User: How does a small protein grip a surface that mixes acidic and basic side chains with nonpolar patches? The target is phosphoribosyl-ATP pyrophosphatase from a Planctomycetaceae bacterium, and the binder is a 73-residue minibinder.

Target sequence: MTSDRHILAQLMTVIEDRKTNPPPRSYTTKLFDGGVAKIGEKITEEAAEVVEAAEQAEDDAGRQQLVHEAADLIYHLWVMLGHCGIPLEQVEQELAGRFGVSGLDEKAARQAHSPPPGGADD

Starting binder: SAEIERKLRGKAEIETLIKMVLDGEITFETFREIVDAVAAENGLKSSYVNIVFDLTDYGVEQQAKAEAEKKNQ

This is the structural model for those sequences.
């Protein structure tokens, strides 16, 4: 069936696959091999770069740099989840609980609100 | 800044190369060579390039699996 998963869930799928099926020359595999210390170092580095980019996000180029640093931070957070065997759904359930929604109900509600596949014209 | 602008141009070029390798217009080996050159020329971080390679390699793998499944139908 066609997957309509959010890009962040698709990212987590790739990271989990790389843990189980490591290719011979993989950055993600090197992160896993380095463990919490290596992955944590990258998380801290990218978080600082997000703050720095935000301080300079006054034009389109600076805002695009912030987008890049945010994507890099998210990548390394997902790698830490994968290293520790935490499925992304558990993080989603934690946040859903703070909104007062169970994880199963939130997942069903998100799927019900998926936009139709392509084809709509202005 | 000029450095940020150069990095953004390099990333845009790499995004075009990603589409080309996924479309089969270039091989993954050729893709890696050109991306390394673009990254070096534009000062792109090695972590960015390495993430691109991992995600794109996965994309190529999924396309190969989908082609094999069509052949078996």
């Amino acid at each position: 069936m066609t997957s309509d998963r959010h890009i962040l869930a698709q990212l987590m799928t790739v990271i989990e696959d790389r843990k189980t099926n490591p290719p011979p020359r993989s950055y993600t595999t090197k992160l896993f091999d380095g463990g919490v210390a290596k992955i944590g170092e990258k998380i801290t580095e990218e978080a600082a770069e997000v703050v720095e980019a935000a301080e300079q996000a006054e034009d389109d180029a600076g805002r695009q740099q912030l987008v890049h640093e945010a994507a890099d931070l998210i990548y390394h957070l997902w790698v830490m989840l994968g290293h520790c065997g935490i499925p992304l759904e558990q993080v989603e359930q934690e946040l859903a609980g703070r909104f007062g929604v169970s994880g199963l109900d939130e997942k069903a509600a998100r799927q019900a609100h998926s936009p139709p596949p392509g084809g709509a014209d202005d | 800044s000029a450095e940020i602008e150069r990095k953004l141009r390099g990333k845009a070029e790499i995004e075009t190369l990603i589409k080309m390798v996924l479309d089969g217009e270039i091989t993954f080996e050729t893709f890696r060579e050109i991306v390394d050159a673009v990254a070096a020329e534009n000062g792109l971080k090695s972590s960015y390039v390495n993430i691109v390679f991992d995600l794109t390699d996965y994309g190529v793998e999924q396309q190969a699996k989908a082609e094999a499944e069509k052949k078996n139908q």

Advisor: It has to cover the nonpolar patches while finding partners for the charged and polar groups it buries. All binding verdicts here rest on predictions of the interface, so structures and outcomes alike are computed, not measured. Each step is compared with the baseline, the best design so far.

User: What does I to L at position 51 do? In the binder's third helix, I51 rests against the target's Y27 and Y75.

Advisor: The variant is predicted to bind worse. Leucine keeps Y75 but loses Y27, probably because moving the side chain's branch point spoils the fit between the rings.

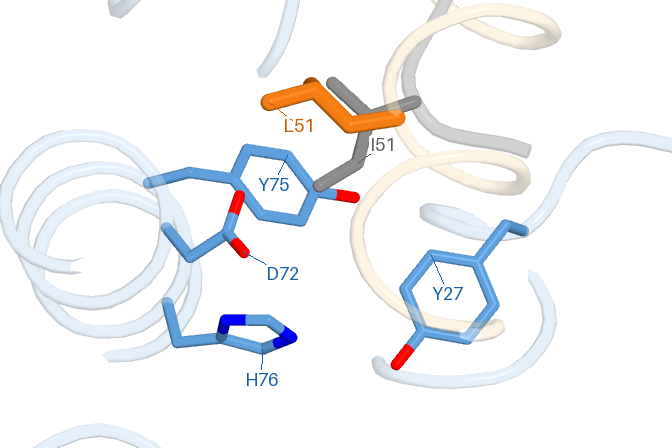
I to L at position 51 near target Y27, D72, Y75 and H76, with the old side chain gray, the new one orange and target residues blue. Dashes in these pictures mark polar contacts in a single prediction; some don't hold up in repeat predictions, and the text doesn't count them.

User: And I to V at position 51, against those same tyrosines?

Advisor: This too is predicted to bind worse. Valine also touches only Y75. It branches like isoleucine but is a carbon shorter, so reach seems to matter as well as shape.

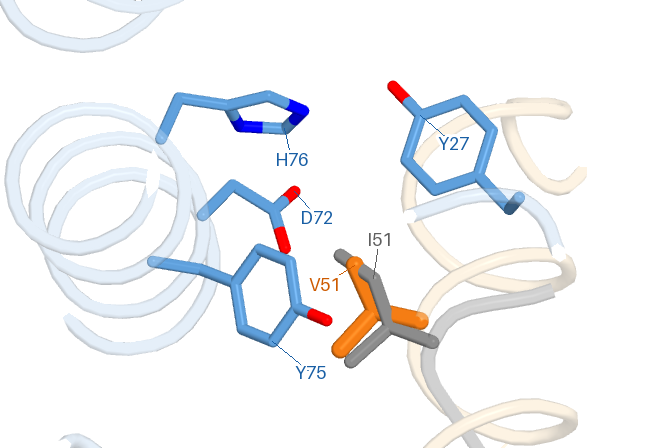
I to V at position 51, with target Y27, D72, Y75 and H76.

User: Along that helix, L55 lies against the target's L11 and V14. What about L to K at position 55?

Advisor: With lysine, the binder is predicted to bind worse, and no reliable bound arrangement emerges. Pressing a charge onto a nonpolar patch is a likely cost.

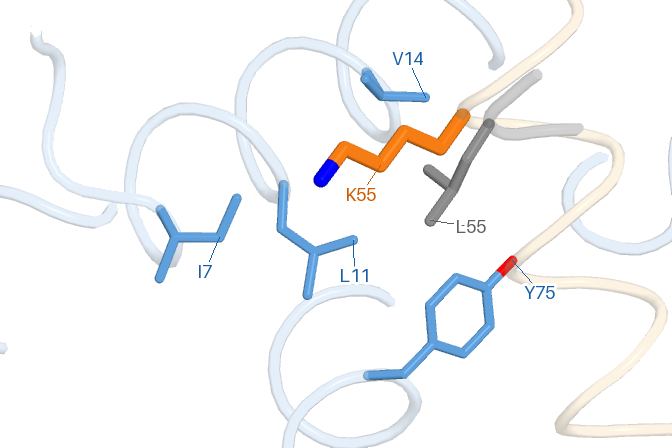
L to K at position 55, with target I7, L11, V14 and Y75.

User: How about I to R at position 51, replacing the isoleucine that touches the target's Y27 and Y75?

Advisor: It is predicted to bind worse. Its placement is too uncertain to read contacts from, but a long, charged side chain may be a poor fit where compact isoleucine sits.

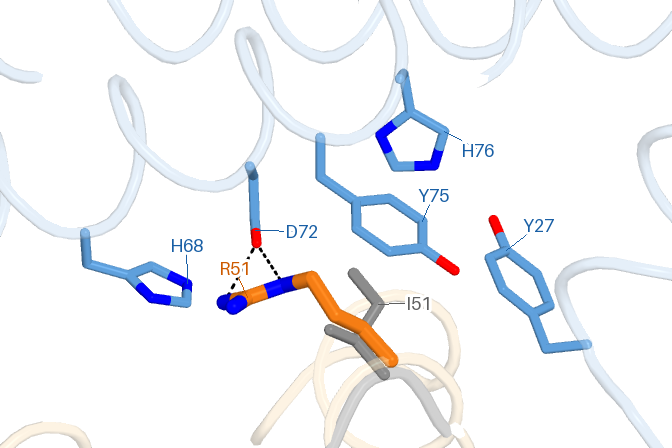
I to R at position 51, with target Y27, H68, D72, Y75 and H76.

User: The binder's loop residue K45 forms salt bridges with the target's E46, E49, E69 and D72. What happens with K to I at position 45?

Advisor: That substitution gives a design predicted to bind worse. Isoleucine only grazes E49 and D72, and the salt bridges are gone. The clustered carboxylates presumably need a positive partner.

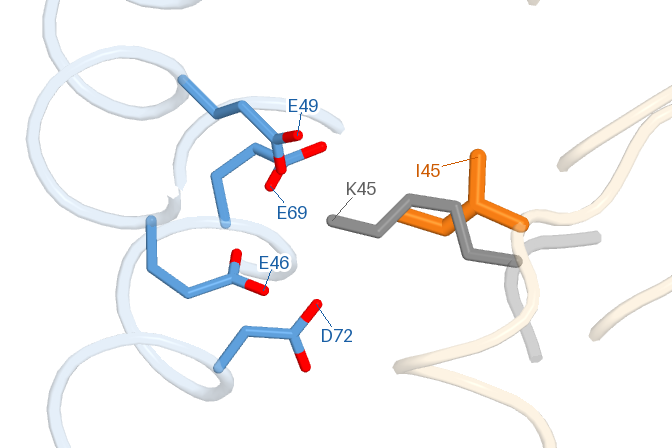
K to I at position 45, with target E46, E49, E69 and D72.

User: In the third helix, Y58 covers the target's V14, D17 and R18. How does Y to I at position 58 fare?

Advisor: The isoleucine version is predicted to bind worse, with no dependable docking. A broad ring can span both valine and the carbon stems of charged residues, which isoleucine probably cannot.

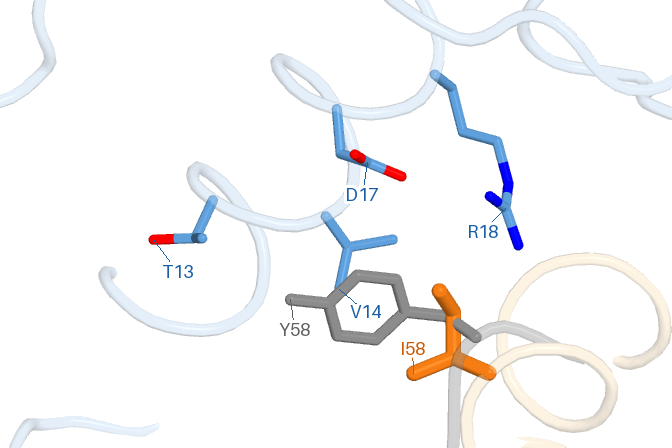
Y to I at position 58, with target T13, V14, D17 and R18.

User: In the binder's first helix, L8 meets the target's A61 and Q64. What about L to M at position 8?

Advisor: It is predicted to bind about as well, so the baseline stays. Methionine makes no lasting contact, and binder K11 stops leaning on target H68. Those contacts may contribute little in this design.

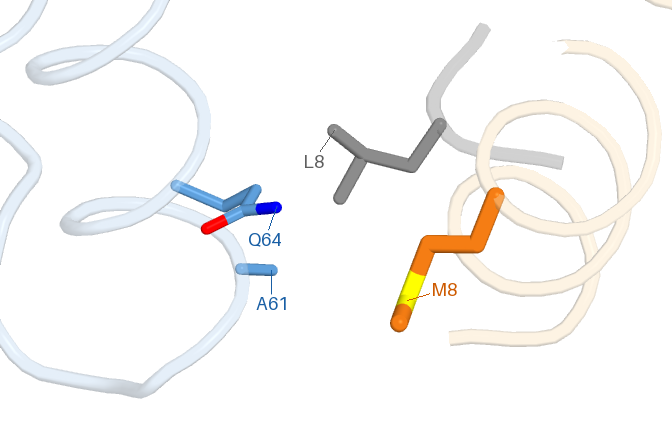
L to M at position 8, with target A61 and Q64.

User: Binder S47, in the third helix, just brushes the target's Y27, K42, E46 and D72. What does S to Y at position 47 do?

Advisor: Tyrosine here is predicted to bind worse, and the complex cannot be placed with confidence. The ring may be too bulky for this spot beside the acidic cluster.

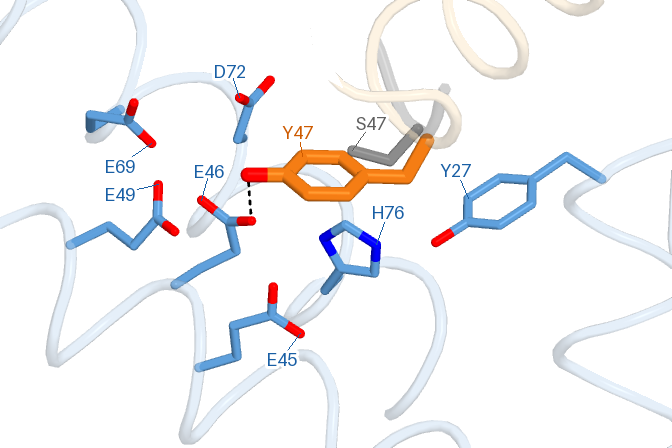
S to Y at position 47, with target Y27, E45, E46, E49, E69, D72 and H76.

User: The first helix's K11 lies against the target's H68 and hydrogen-bonds to it. What about K to Y at position 11?

Advisor: This design is predicted to bind far better and becomes the baseline. Tyrosine lies against both Q65 and H68, with a hydrogen bond to Q65. Elsewhere, binder I4 gains contact with target G62, and binder L55 with target Y75. A rigid ring with a polar tip plausibly seats the helix more snugly.

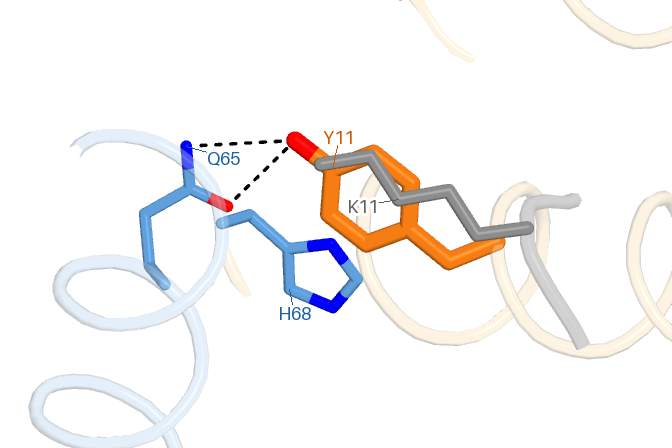
K to Y at position 11, with target Q65 and H68.

User: With Y11 now against the target's Q65 and H68, what does Y to R at position 11 bring?

Advisor: Arginine is predicted to bind worse. It hydrogen-bonds to both residues and still lies along H68, but no longer sits snugly against Q65. Hydrogen bonds alone apparently cannot replace the ring's fit.

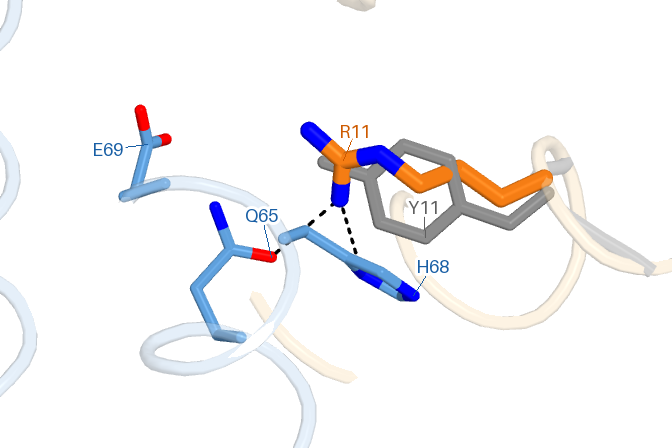
Y to R at position 11, with target Q65, H68 and E69.

User: And Y to I at position 11, in place of that ring and its hydrogen bond to target Q65?

Advisor: Again the variant is predicted to bind worse, so Y11 stays. Isoleucine touches only H68, and binder I4 loses target G62. Nonpolar bulk seems insufficient without the reach to Q65.

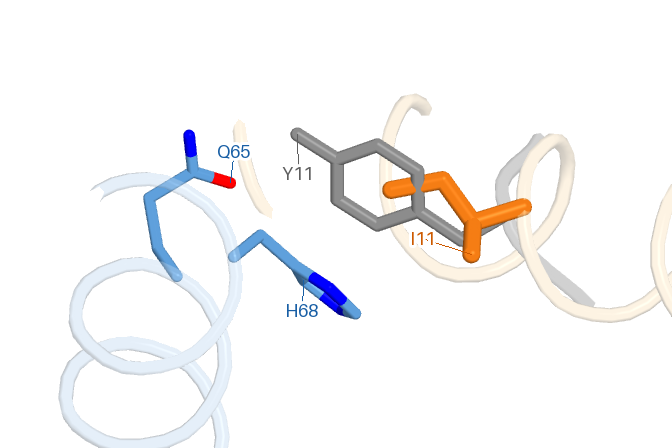
Y to I at position 11, with target Q65 and H68.

User: Binder L8 still touches the target's A61 and Q64. How does L to H at position 8 turn out?

Advisor: The result is predicted to bind worse. Histidine keeps both contacts, though binder I4 loses target G62. Since methionine sheds those contacts harmlessly in the earlier baseline, they don't explain this; histidine's polarity or rigidity might.

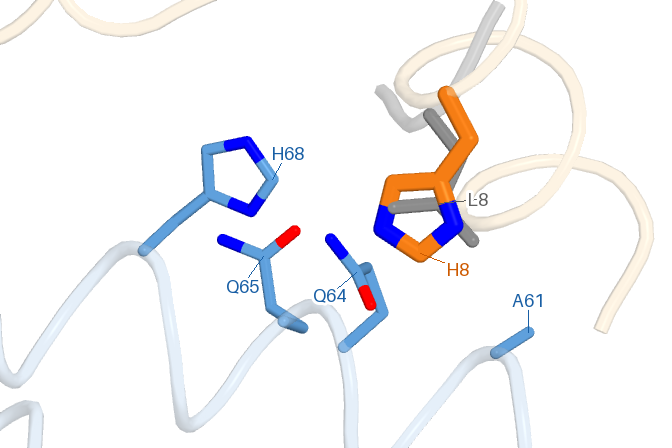
L to H at position 8, with target A61, Q64, Q65 and H68.

User: What about D to E at position 54? This third-helix aspartate sits against the target's S26 and Y27, hydrogen-bonding to S26, T28 and the backbone of Y27 and T28. Its own backbone bonds to target R18.

Advisor: Glutamate is predicted to bind better, and it joins Y11 in the baseline. It keeps the hydrogen bonds to S26, T28 and the target backbone, lies against R18, S26 and T28, and forms a salt bridge with R18 in place of the backbone bond. The extra carbon likely lets one carboxylate serve both sites, outweighing binder L55's loss of target Y75.

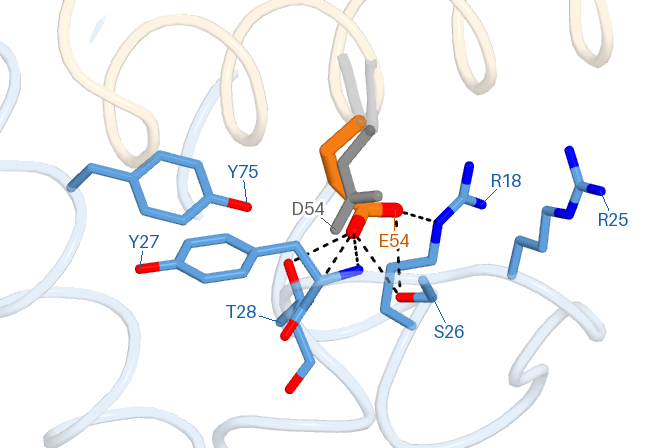
D to E at position 54, with target R18, R25, S26, Y27, T28 and Y75.

User: Nearby, binder D57 also makes a salt bridge with target R18. What does D to N at position 57 do?

Advisor: The design is predicted to bind much the same, and D57 stays. Asparagine hardly reaches R18. The bridge may be dispensable because binder E54 and E61 also pair with that arginine.

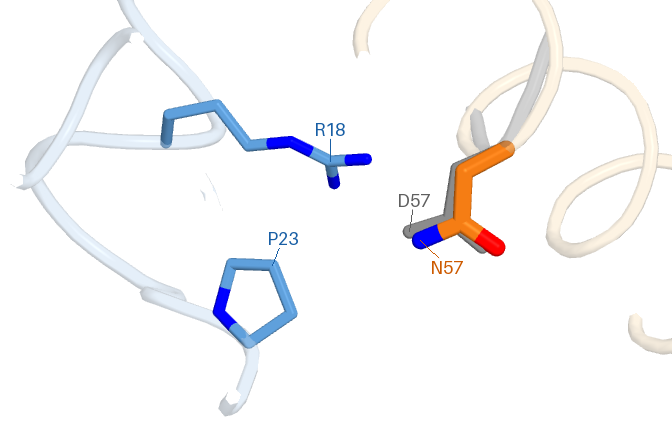
D to N at position 57, with target R18 and P23.

User: V21, in the binder's first helix, has no persistent contact with the target. What about V to A at position 21?

Advisor: It is predicted to bind neither better nor worse, leaving the baseline unchanged. Alanine stays clear of the target too, which probably explains the indifference.

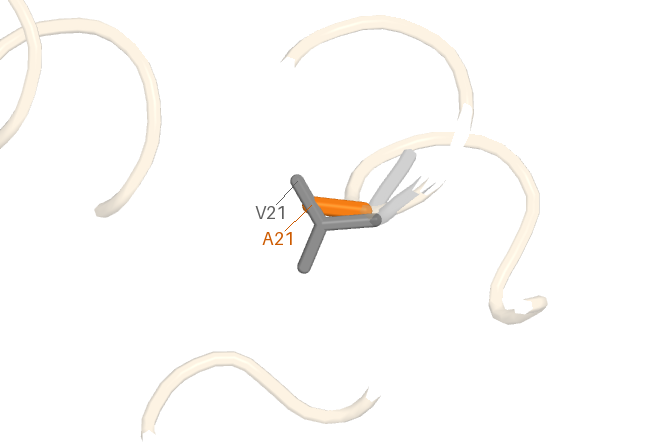
V to A at position 21, with no target residue close enough to be drawn.

User: Binder I51 now touches the target's Y27, D72 and Y75. What happens with I to Y at position 51?

Advisor: This substitution yields a design predicted to bind far worse. Tyrosine hydrogen-bonds to D72 and lies against D72 and Y75, but loses Y27, while binder Y11 loosens against target Q65. The larger ring may push the binder out of position, at a cost the new bond cannot repay.

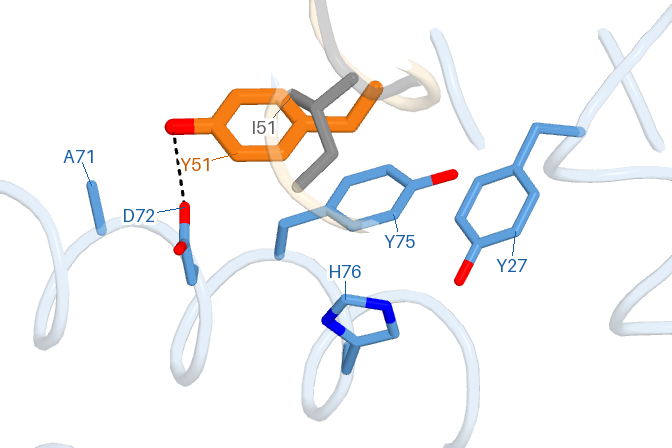
I to Y at position 51, with target Y27, A71, D72, Y75 and H76.

User: Which design comes out best overall?

Advisor: The one carrying K to Y at position 11 and D to E at position 54. It is predicted to bind far better than the starting design, with a confidently modelled interface.

Final binder: SAEIERKLRGYAEIETLIKMVLDGEITFETFREIVDAVAAENGLKSSYVNIVFELTDYGVEQQAKAEAEKKNQ

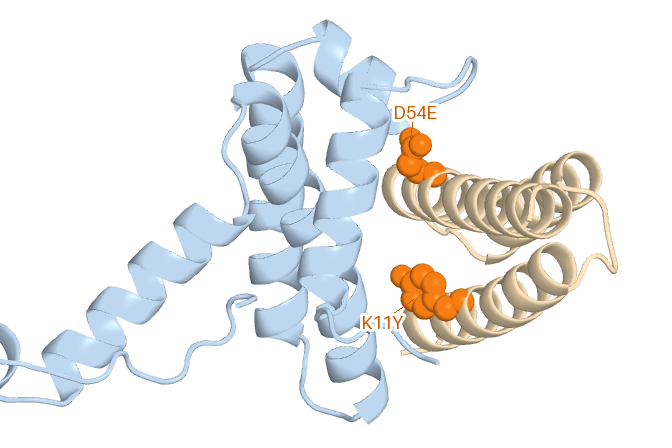
The whole final complex, with the target pale blue, the binder pale orange and the side chains that differ from the start as orange spheres.

User: So what does this target want from a binder?

Advisor: The predictions favor close-fitting nonpolar and aromatic side chains, with charges placed where they have partners. On the binder, that means tyrosine at 11 against the target's Q65 and H68, isoleucine at 51 against Y27 and Y75, leucine at 55 on L11 and V14, and tyrosine at 58 across V14, D17 and R18. They also favor lysine at 45 for the acidic cluster, and glutamate at 54 to link R18 with the stretch from S26 to T28.

Binder positions 21 and 57 tolerate the mild changes tried, and position 8 accepts methionine in the starting design, though histidine fares worse later. The predictions argue against removing the charge at 45, adding one at 51 or 55, putting a large ring at 47 or 51, and giving up the rings at 11 and 58. At position 51, even isoleucine's closest relatives are predicted to bind worse.